Q: A tryptophan lies at one edge of this site, which runs across helices and loops of a SufE family protein from Balneatrix alpica. What sits against it?

The target: MTAITQADALMQLRQHPWLEQSRATLLQPLMQANGWEGRYRELMRLGKELPALPATLLAQAEPIQGCESAVNWVYGLAEDQRFYCWLDGDARIIKGLLAILLLQVNGQPLAQLQTWDGAEDFAALQLERHLSPSRGNGLRLIRQRIQAAISELSQPS

The starting design, an 85-residue minibinder: SEEAKRTFRELIATGERMKAENPTNEEVLAAVMVGANEVIKMIGRLQRRIGPDAELIELRDQADALYIMASIAKSRAEKARKAAQ

The predicted pose of the binder on its target:
């Protein structure tokens, strides 16, 4: 599966509702949660609020291979040299993890993403500590797939 | 299948009961975690075969929550045990 290149579909990616939102504001309840139970509750709430992949993009969506649950996404590089994507999943905990990753990469200059590995917020919040092995492995595969997309888009054609 | 869904419902209910009846027993909580992870995996494999299903999604969300809460309880019990040593 390669990056989306159709102008209409790239325009839809740039309409992601969270591009108009502050990352700090969306993550604040998670950052301020009391105790491990509160932290994972806020993660699942964030996932519930993740905008679903629109039907008009579903035909171009790529599954992320190897995950225990369905994870699909569309991504592309716009004329402004910014990376845009839309990530979606079928499990609430996975959607929370996707939300954190999305907020790190969506709308960012591709040049600034060259060193992105997705670890920062997860390490600070120790969010992998109580995830099942299935979910921890899924997170690793998702991060690797996004890194590969960034690398691919950075290569000369 | 409806039979698979019944099995998943029963496995999750059993894990919830074990956790509720054994809130500080680290061995029981670890067993709950193993069982919850197996349910997560089994539902994932089934959904790959039959496609999305609303009840399977809900059951997997419940298994995810069960795992996480059992893991937190187990970690809390471990810390309490070590503090008493």
């Amino acid at each position: 599966m390669t990056a989306i290149t159709q102008a209409d579909a790239l325009m839809q990616l740039r309409q992601h509702p969270w591009l108009e939102q502050s990352r700090a504001t969306l993550l604040q309840p998670l950052m301020q949660a009391n105790g491990w139970e509160g932290r994972y509750r806020e993660l699942m709430r964030l996932g519930k609020e993740l905008p679903a992949l629109p039907a008009t993009l579903l035909a171009q969506a790529e599954p992320i291979q190897g995950c225990e649950s369905a994870v699909n996404w569309v991504y592309g590089l716009a004329e402004d040299q910014r990376f845009y994507c839309w990530l979606d999943g079928d499990a609430r905990i996975i959607k929370g993890l996707l939300a954190i990753l999305l907020l790190q990469v969506n709308g960012q200059p591709l040049a600034q993403l060259q060193t992105w590995d997705g670890a920062e917020d997860f390490a600070a919040l120790q969010l992998e500590r109580h995830l099942s092995p299935s979910r921890g492995n899924g997170l690793r595969l998702i991060r690797q797939r996004i890194q590969a997309a960034i690398s691919e888009l950075s290569q000369p054609s | 299948s409806e039979e698979a869904k019944r099995t998943f419902r029963e496995l999750i209910a059993t894990g919830e009961r074990m956790k509720a009846e054994n809130p500080t027993n680290e061995e029981v909580l670890a067993a709950v975690m193993v069982g919850a992870n197996e349910v997560i995996k089994m539902i994932g494999r089934l959904q790959r075969r039959i496609g999305p299903d609303a009840e399977l999604i809900e059951l997997r969300d419940q298994a995810d929550a069960l795992y996480i809460m059992a893991s937190i309880a187990k970690s809390r019990a471990e810390k309490a045990r070590k503090a008493a040593q």

A: Mainly the binder's third helix, with help from its second. The structures and all effects on binding are computed predictions, not measurements.

Q: Binder Q47 grazes target D90, R48 grazes C67 and E68, and D61 hydrogen-bonds to the backbone of target R92. How would binding shift with Q47R+R48G+D61V?

A: It would likely weaken greatly. R47 gains a salt bridge to target D90, but binder R60 loses its own, G48 makes no steady contact, and V61 only leans on R92. Valine's inability to hydrogen-bond through its side chain may be part of the cost.

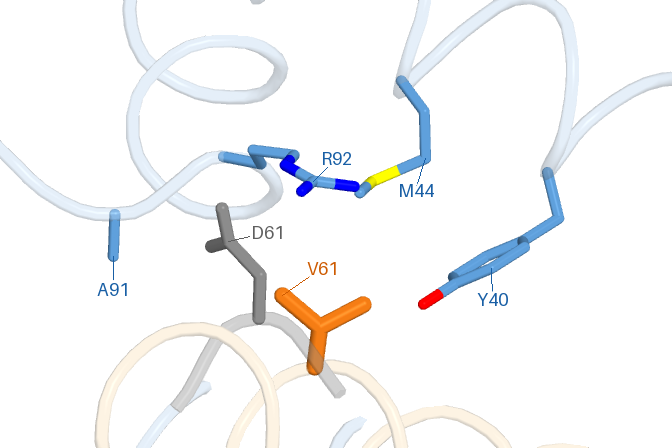
D61V near target Y40, M44 and R92, with the old side chain gray, the new one orange and target residues blue. Each close-up shows one of several predicted models, with close polar atoms joined by dashes; only those that persist from model to model count as bonds in the text.

Q: Binder R60 pairs with target D90 but lies close to target R135, while T7 and K82 have no steady contact. Explain what T7I+R60M+K82R does.

A: It enhances predicted binding, and this variant becomes the template. M60 rests against target E68 and R135, and binder I40 now reaches E68; I7 and R82 stay off the interface. Removing a positive charge beside R135 plausibly outweighs the lost salt bridge, though that mutation isn't tested alone.

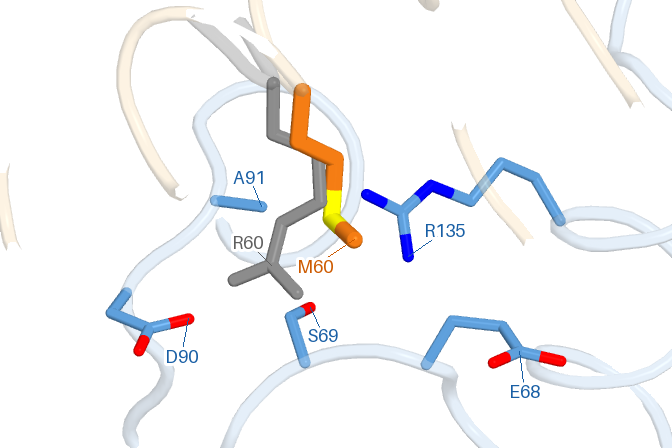
R60M among target E68, D90 and R135.

Q: Binder N37, D61 and S71 hydrogen-bond to target S134, R92 and H130, respectively. So if I introduce N37Y+D61W+S71L, does binding go down?

A: Yes, it is predicted to drop sharply, and the binder docks differently. Y37 lands on target A24, T25 and Q28, W61 by L19 and R82, and L71 on M31 and L125. The original site probably cannot accommodate this much bulk in place of small polar groups.

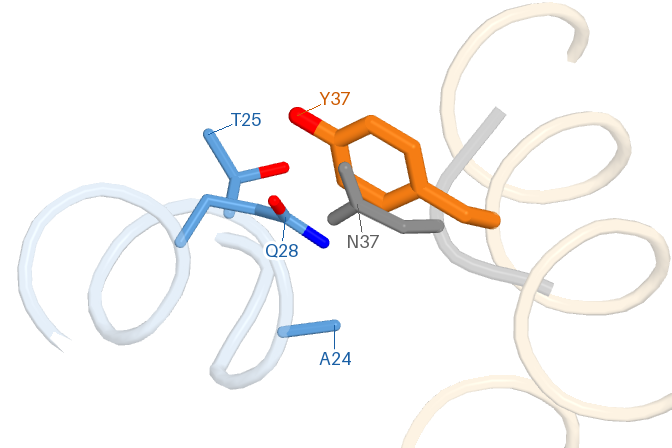
N37Y by target A24, T25 and Q28, with the old binder laid onto the new pose.

Q: On the third helix, Y67 covers the target loop from H130 to P133, and I68 nestles against target Y40, I93 and H130. Is Y67W+I68M worth pursuing?

A: No, it is predicted to bind worse. W67 covers the same stretch, but M68 keeps only Y40. That points tentatively to position 68, where branched isoleucine may fit better than flexible methionine.

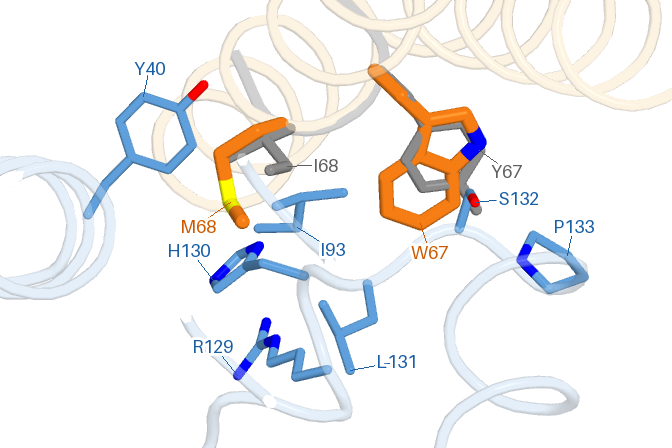
Y67W+I68M with target Y40, I93 and H130 to P133.

Q: Binder M60 touches target E68 and R135, and D61 has both a salt bridge and a backbone hydrogen bond with target R92. How would binding shift with M60Q+D61N?

A: It would probably strengthen, making this the new template. Q60 hydrogen-bonds to R135 and the backbone of E68. N61 gives up the salt bridge but keeps the backbone bond. Neutral amides seem to suit this patch of mixed charge, although the two mutations share the credit.

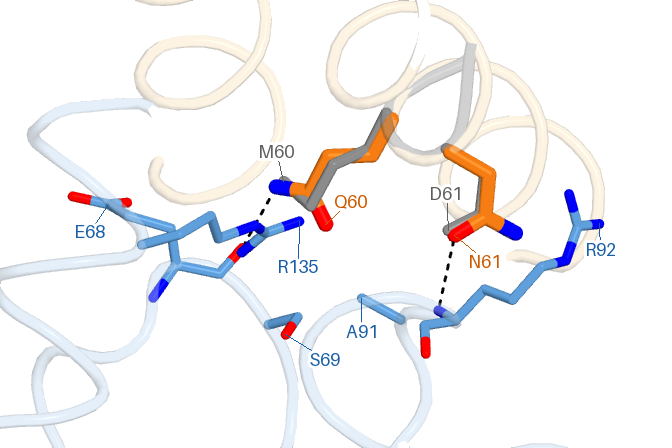
M60Q+D61N beside target E68, R92 and R135.

Q: In this template, R48 on the second helix forms a salt bridge with target E68, and R76 on the third forms one with target E37. Explain what R48K+R76M does.

A: It impairs predicted binding. K48 merely brushes target Q65, M76 has no steady partner, and binder I72 slips off E37. Lysine keeps the charge but perhaps lacks the reach and forked tip that let arginine hold E68.

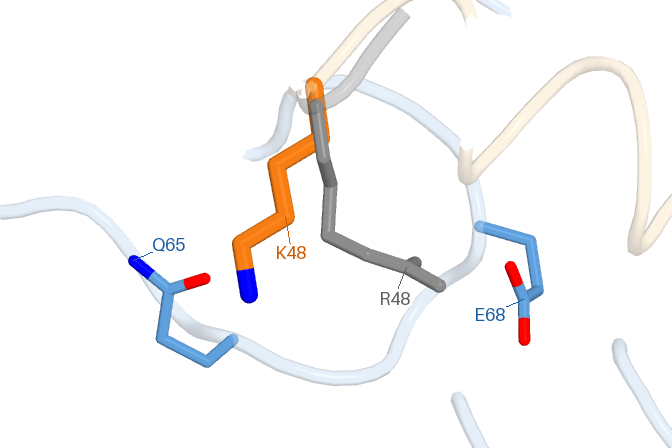
R48K near target Q65 and E68.

Q: Binder N37 bonds to target S134, Y67 lies along the neighboring loop, and M69 touches target E37. If I introduce N37L+Y67L+M69Y, does binding go down?

A: Yes, the predicted drop is large. L37 only skims S132 and P133, L67 retains just S132, and Y69 finds no steady contact. Binder Q60 also loses its bond to E68. Leucines probably replace neither the amide's hydrogen bonds nor the ring's broad surface.

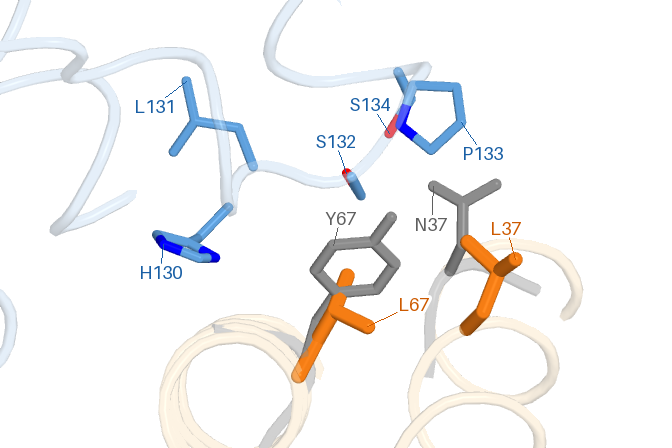
Y67L and N37L along target H130 to S134.

Q: Binder K41 hardly reaches target E68 and S134, while I72 sits against target W36, E37 and H130. Is K41R+I72Y worth pursuing?

A: Not for binding, which is predicted to stay about level, so the template stands. R41 remains peripheral and Y72 keeps the same neighbors, suggesting room for a ring. Binder I68 gains contact with W36, while R76 loses its salt bridge.

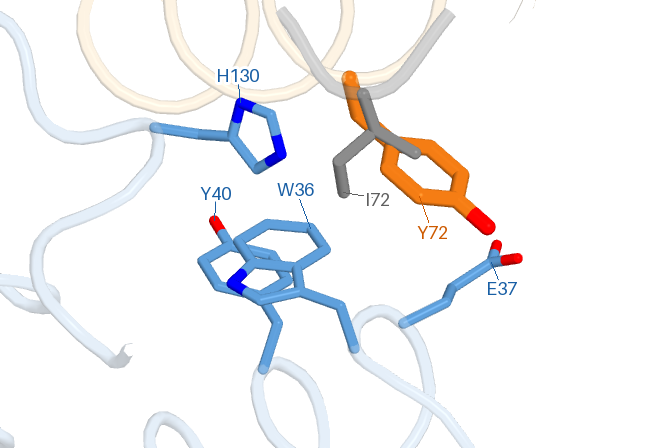
I72Y against target W36, E37 and H130.

Q: Binder Q60 bonds to target E68 and R135, and N61 to the backbone of R92. How would binding shift with Q60R+N61D?

A: It would likely weaken a great deal. These are the starting residues, and their salt bridges to target D90 and R92 return, but so does the positive charge next to R135. Since I7 and R82 are still present, the earlier gains probably owe much to positions 60 and 61.

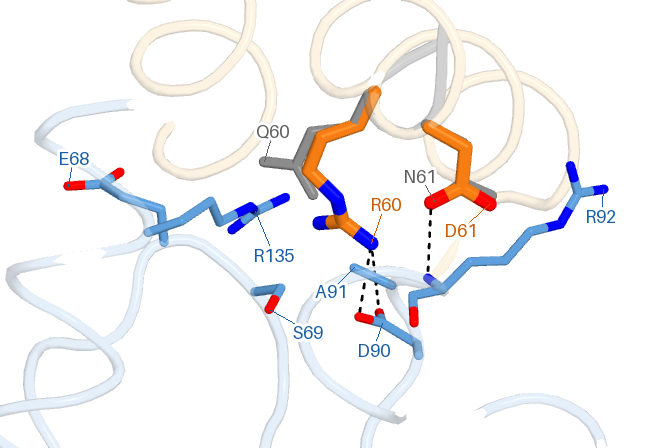
Q60R+N61D among target E68, D90, R92 and R135.

Q: Binder N37 rests on target P133 and bonds to S134, and Q60 links target E68 and R135. Explain what N37E+Q60M does.

A: It impairs binding in the prediction. Binder E37 keeps the bonds to S134 and adds one to S132, whereas M60 touches E68, S69 and R135 without hydrogen bonding. Losing the glutamine's bonds may be the cost, or perhaps placing a charge against the loop.

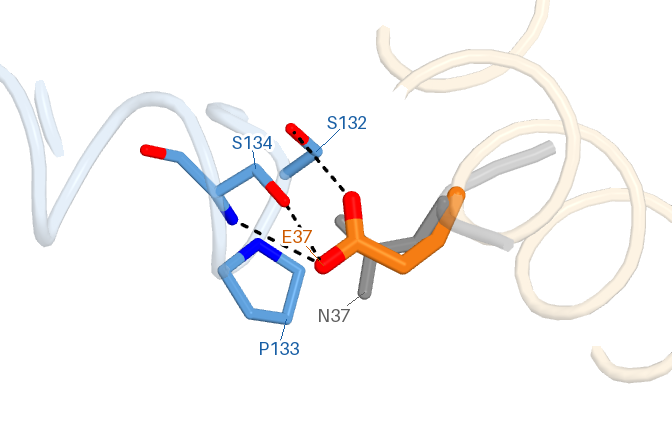
N37E beside target S132, P133 and S134.

Q: Binder R48 pairs with target E68, and N61 holds the backbone of target R92. If I introduce R48K+N61Q, does binding go down?

A: Yes, it is expected to drop. K48 turns to the backbone of target C67 and touches S69, leaving the salt bridge unmade. The longer Q61 reaches target M44 and bonds to the side chain of R92 instead of its backbone. Either exchange could be responsible.

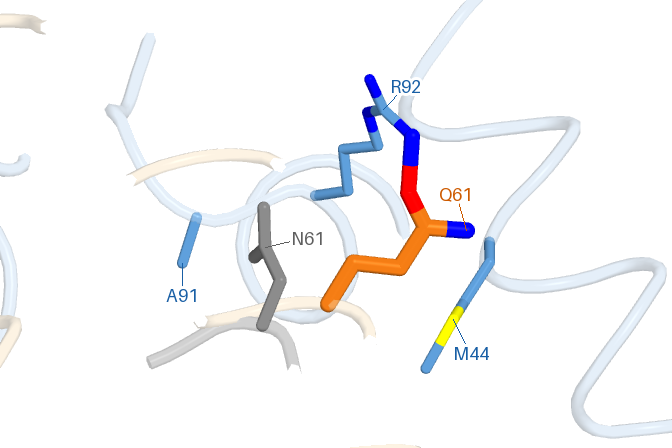
N61Q near target M44, A91 and R92.

Q: Binder E58 forms a salt bridge with target R92, and I68 sits among target Y40, I93 and H130. Is E58F+I68W worth pursuing?

A: No, its modelled binding is worse. W68 keeps those neighbors, adds L43 and L131, and bonds to the backbone of W36. However, F58 has no steady contact, and binder N61 no longer rests against R92. The looser hold on R92 may outweigh the added packing, so tryptophan itself isn't ruled out.

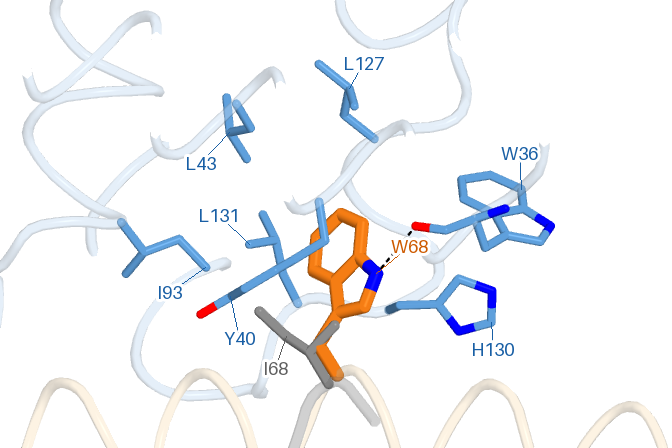
I68W among target W36, Y40, L43, I93, H130 and L131.

Q: Binder I57 leans on target D90, and I68 meets the largely hydrophobic patch at Y40 and I93. How would binding shift with I57W+I68T?

A: It would probably weaken severely. W57 and T68 gain backbone bonds to D90 and H130, respectively, but T68 loses I93. Further along the helix, M69 and S75 let go of target E37 and R129. Threonine may be too small and polar for this patch, though W57 could contribute.

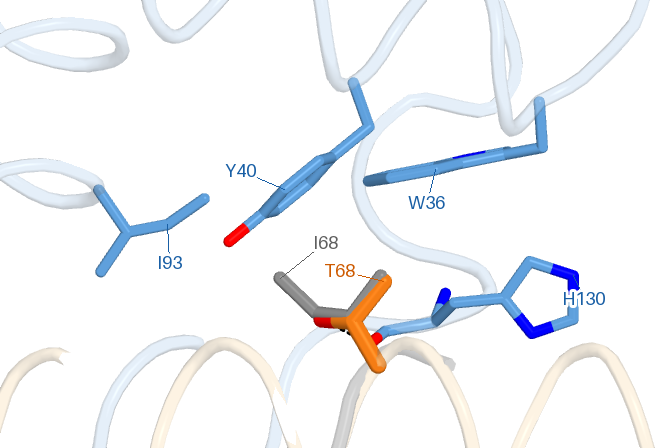
I68T near target Y40, I93 and H130.

Q: Binder M42 has no steady target contact, and M69 touches target E37. Explain what M42L+M69K does.

A: It leaves predicted binding essentially unchanged, and isn't carried forward. Neither new residue holds the target, even with lysine's charge opposite to that of E37. The methionine's contact seems dispensable.

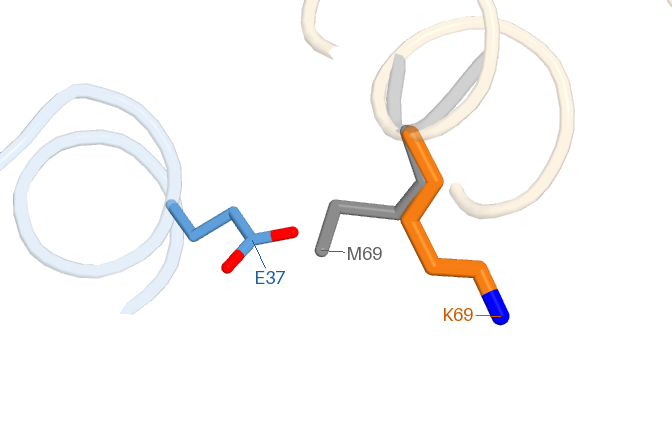
M69K and target E37.

Q: Binder R48 and R76 pair with target E68 and E37, and Y67 spans H130 to P133. If I introduce R48K+Y67S+R76H, does binding go down?

A: Yes, steeply, according to the prediction. Both salt bridges vanish, with K48 bonding to the backbone of C67, and S67 scarcely reaches S132. Binder Q60 also loses its bond to R135. Uncovering the loop likely adds to the cost of the lost charge pairing.

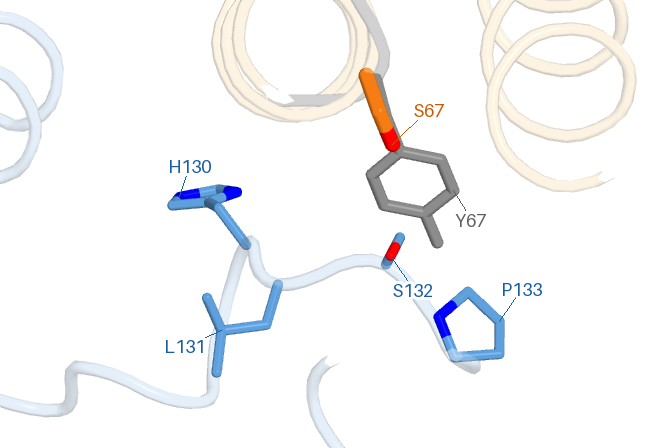
Y67S beside target H130 to P133.

Q: Binder N61 bonds to the backbone of target R92, and Y67 lies across the loop from H130 onward. Is N61W+Y67F worth pursuing?

A: No, it is predicted to bind much worse. W61 presses on M44 and R92 without that bond, and F67 loses H130. Binder I57 leaves D90, Q60 loses its bond to E68, and R48 trades its salt bridge for a backbone bond. Bulk at 61 may displace this end of the interface, so phenylalanine can't be judged separately.

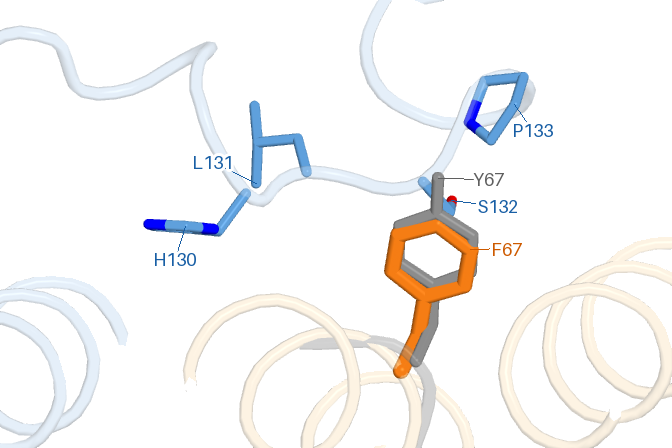
Y67F beside target H130 to P133.

Q: On the second helix, N37 bonds to target S134, K41 grazes E68 and S134, and R48 pairs with E68. How would binding shift with N37S+K41G+R48Y?

A: It would likely weaken greatly. S37, G41 and Y48 only brush target P133, E68 and Q65, respectively. Binder R45 takes over the salt bridge to E68, apparently without making up for the lost bonds to S134. Glycine may also loosen the helix.

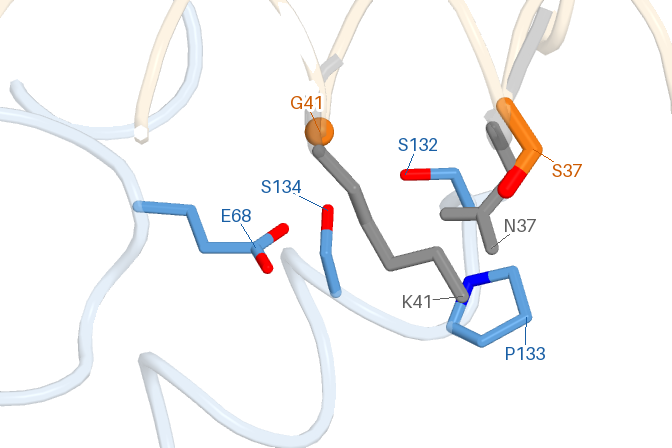
N37S and K41G near target E68, P133 and S134.

Q: Binder Y67 covers target H130 to P133, R76 pairs with target E37, and K79 has no steady contact. Explain what Y67H+R76N+K79F does.

A: It leaves predicted binding about where it was, so the template stays. H67 covers less but hydrogen-bonds to the backbone of H130 and S132, which may compensate. N76 and F79 make no steady contact, suggesting again that the salt bridge to E37 is expendable.

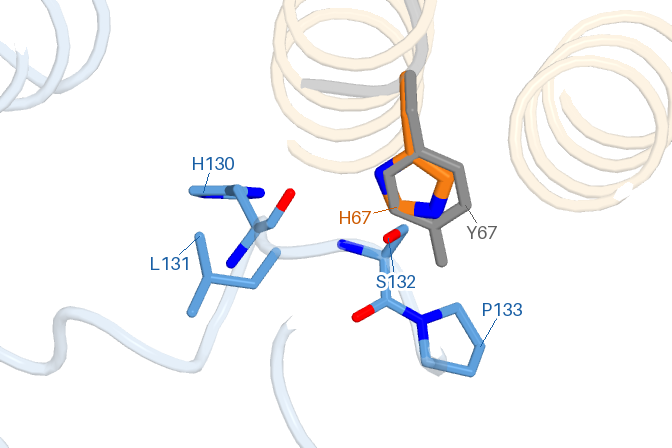
Y67H beside target H130 to P133.

Q: Which design comes out best overall?

A: The template carrying T7I+R60Q+D61N+K82R. It is predicted to bind far better than the starting design, with a confidently modelled interface.

Its sequence: SEEAKRIFRELIATGERMKAENPTNEEVLAAVMVGANEVIKMIGRLQRRIGPDAELIELQNQADALYIMASIAKSRAEKARRAAQ

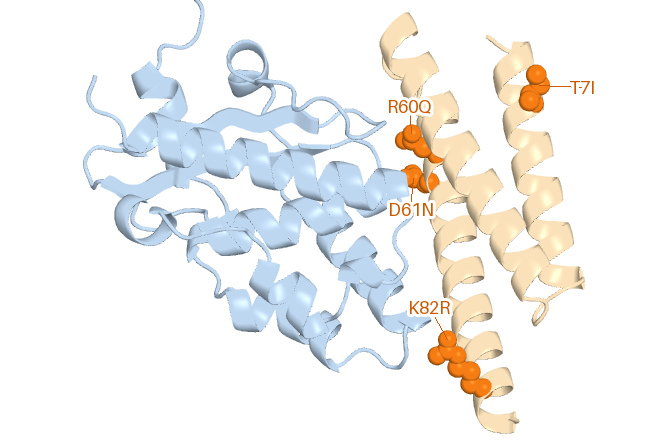
The final complex, with the target pale blue, the binder pale orange and side chains that differ from the start as orange spheres.

Q: What does this target want from a binder?

A: The predictions favor neutral amides at binder positions 60 and 61: glutamine between target E68 and R135, and asparagine at the backbone of R92. They favor keeping N37 against S134, R48 against E68 and E58 against R92. Hydrophobic I68 suits target Y40 and I93, while position 67 seems to need a ring that engages the loop at H130, with tyrosine or histidine faring best. Binder D64 pairs with R135, and S71 and S75 bond to H130 and R129, but their individual worth is untested. Positions 69, 72 and 76 look more tolerant.

Most mutations come in groups, so the cautions are inferences: avoid positive charge at 60, bulk at 61, lysine at 48, and small side chains at 37, 67 or 68. An added salt bridge or a larger contact surface does not by itself improve predicted binding here.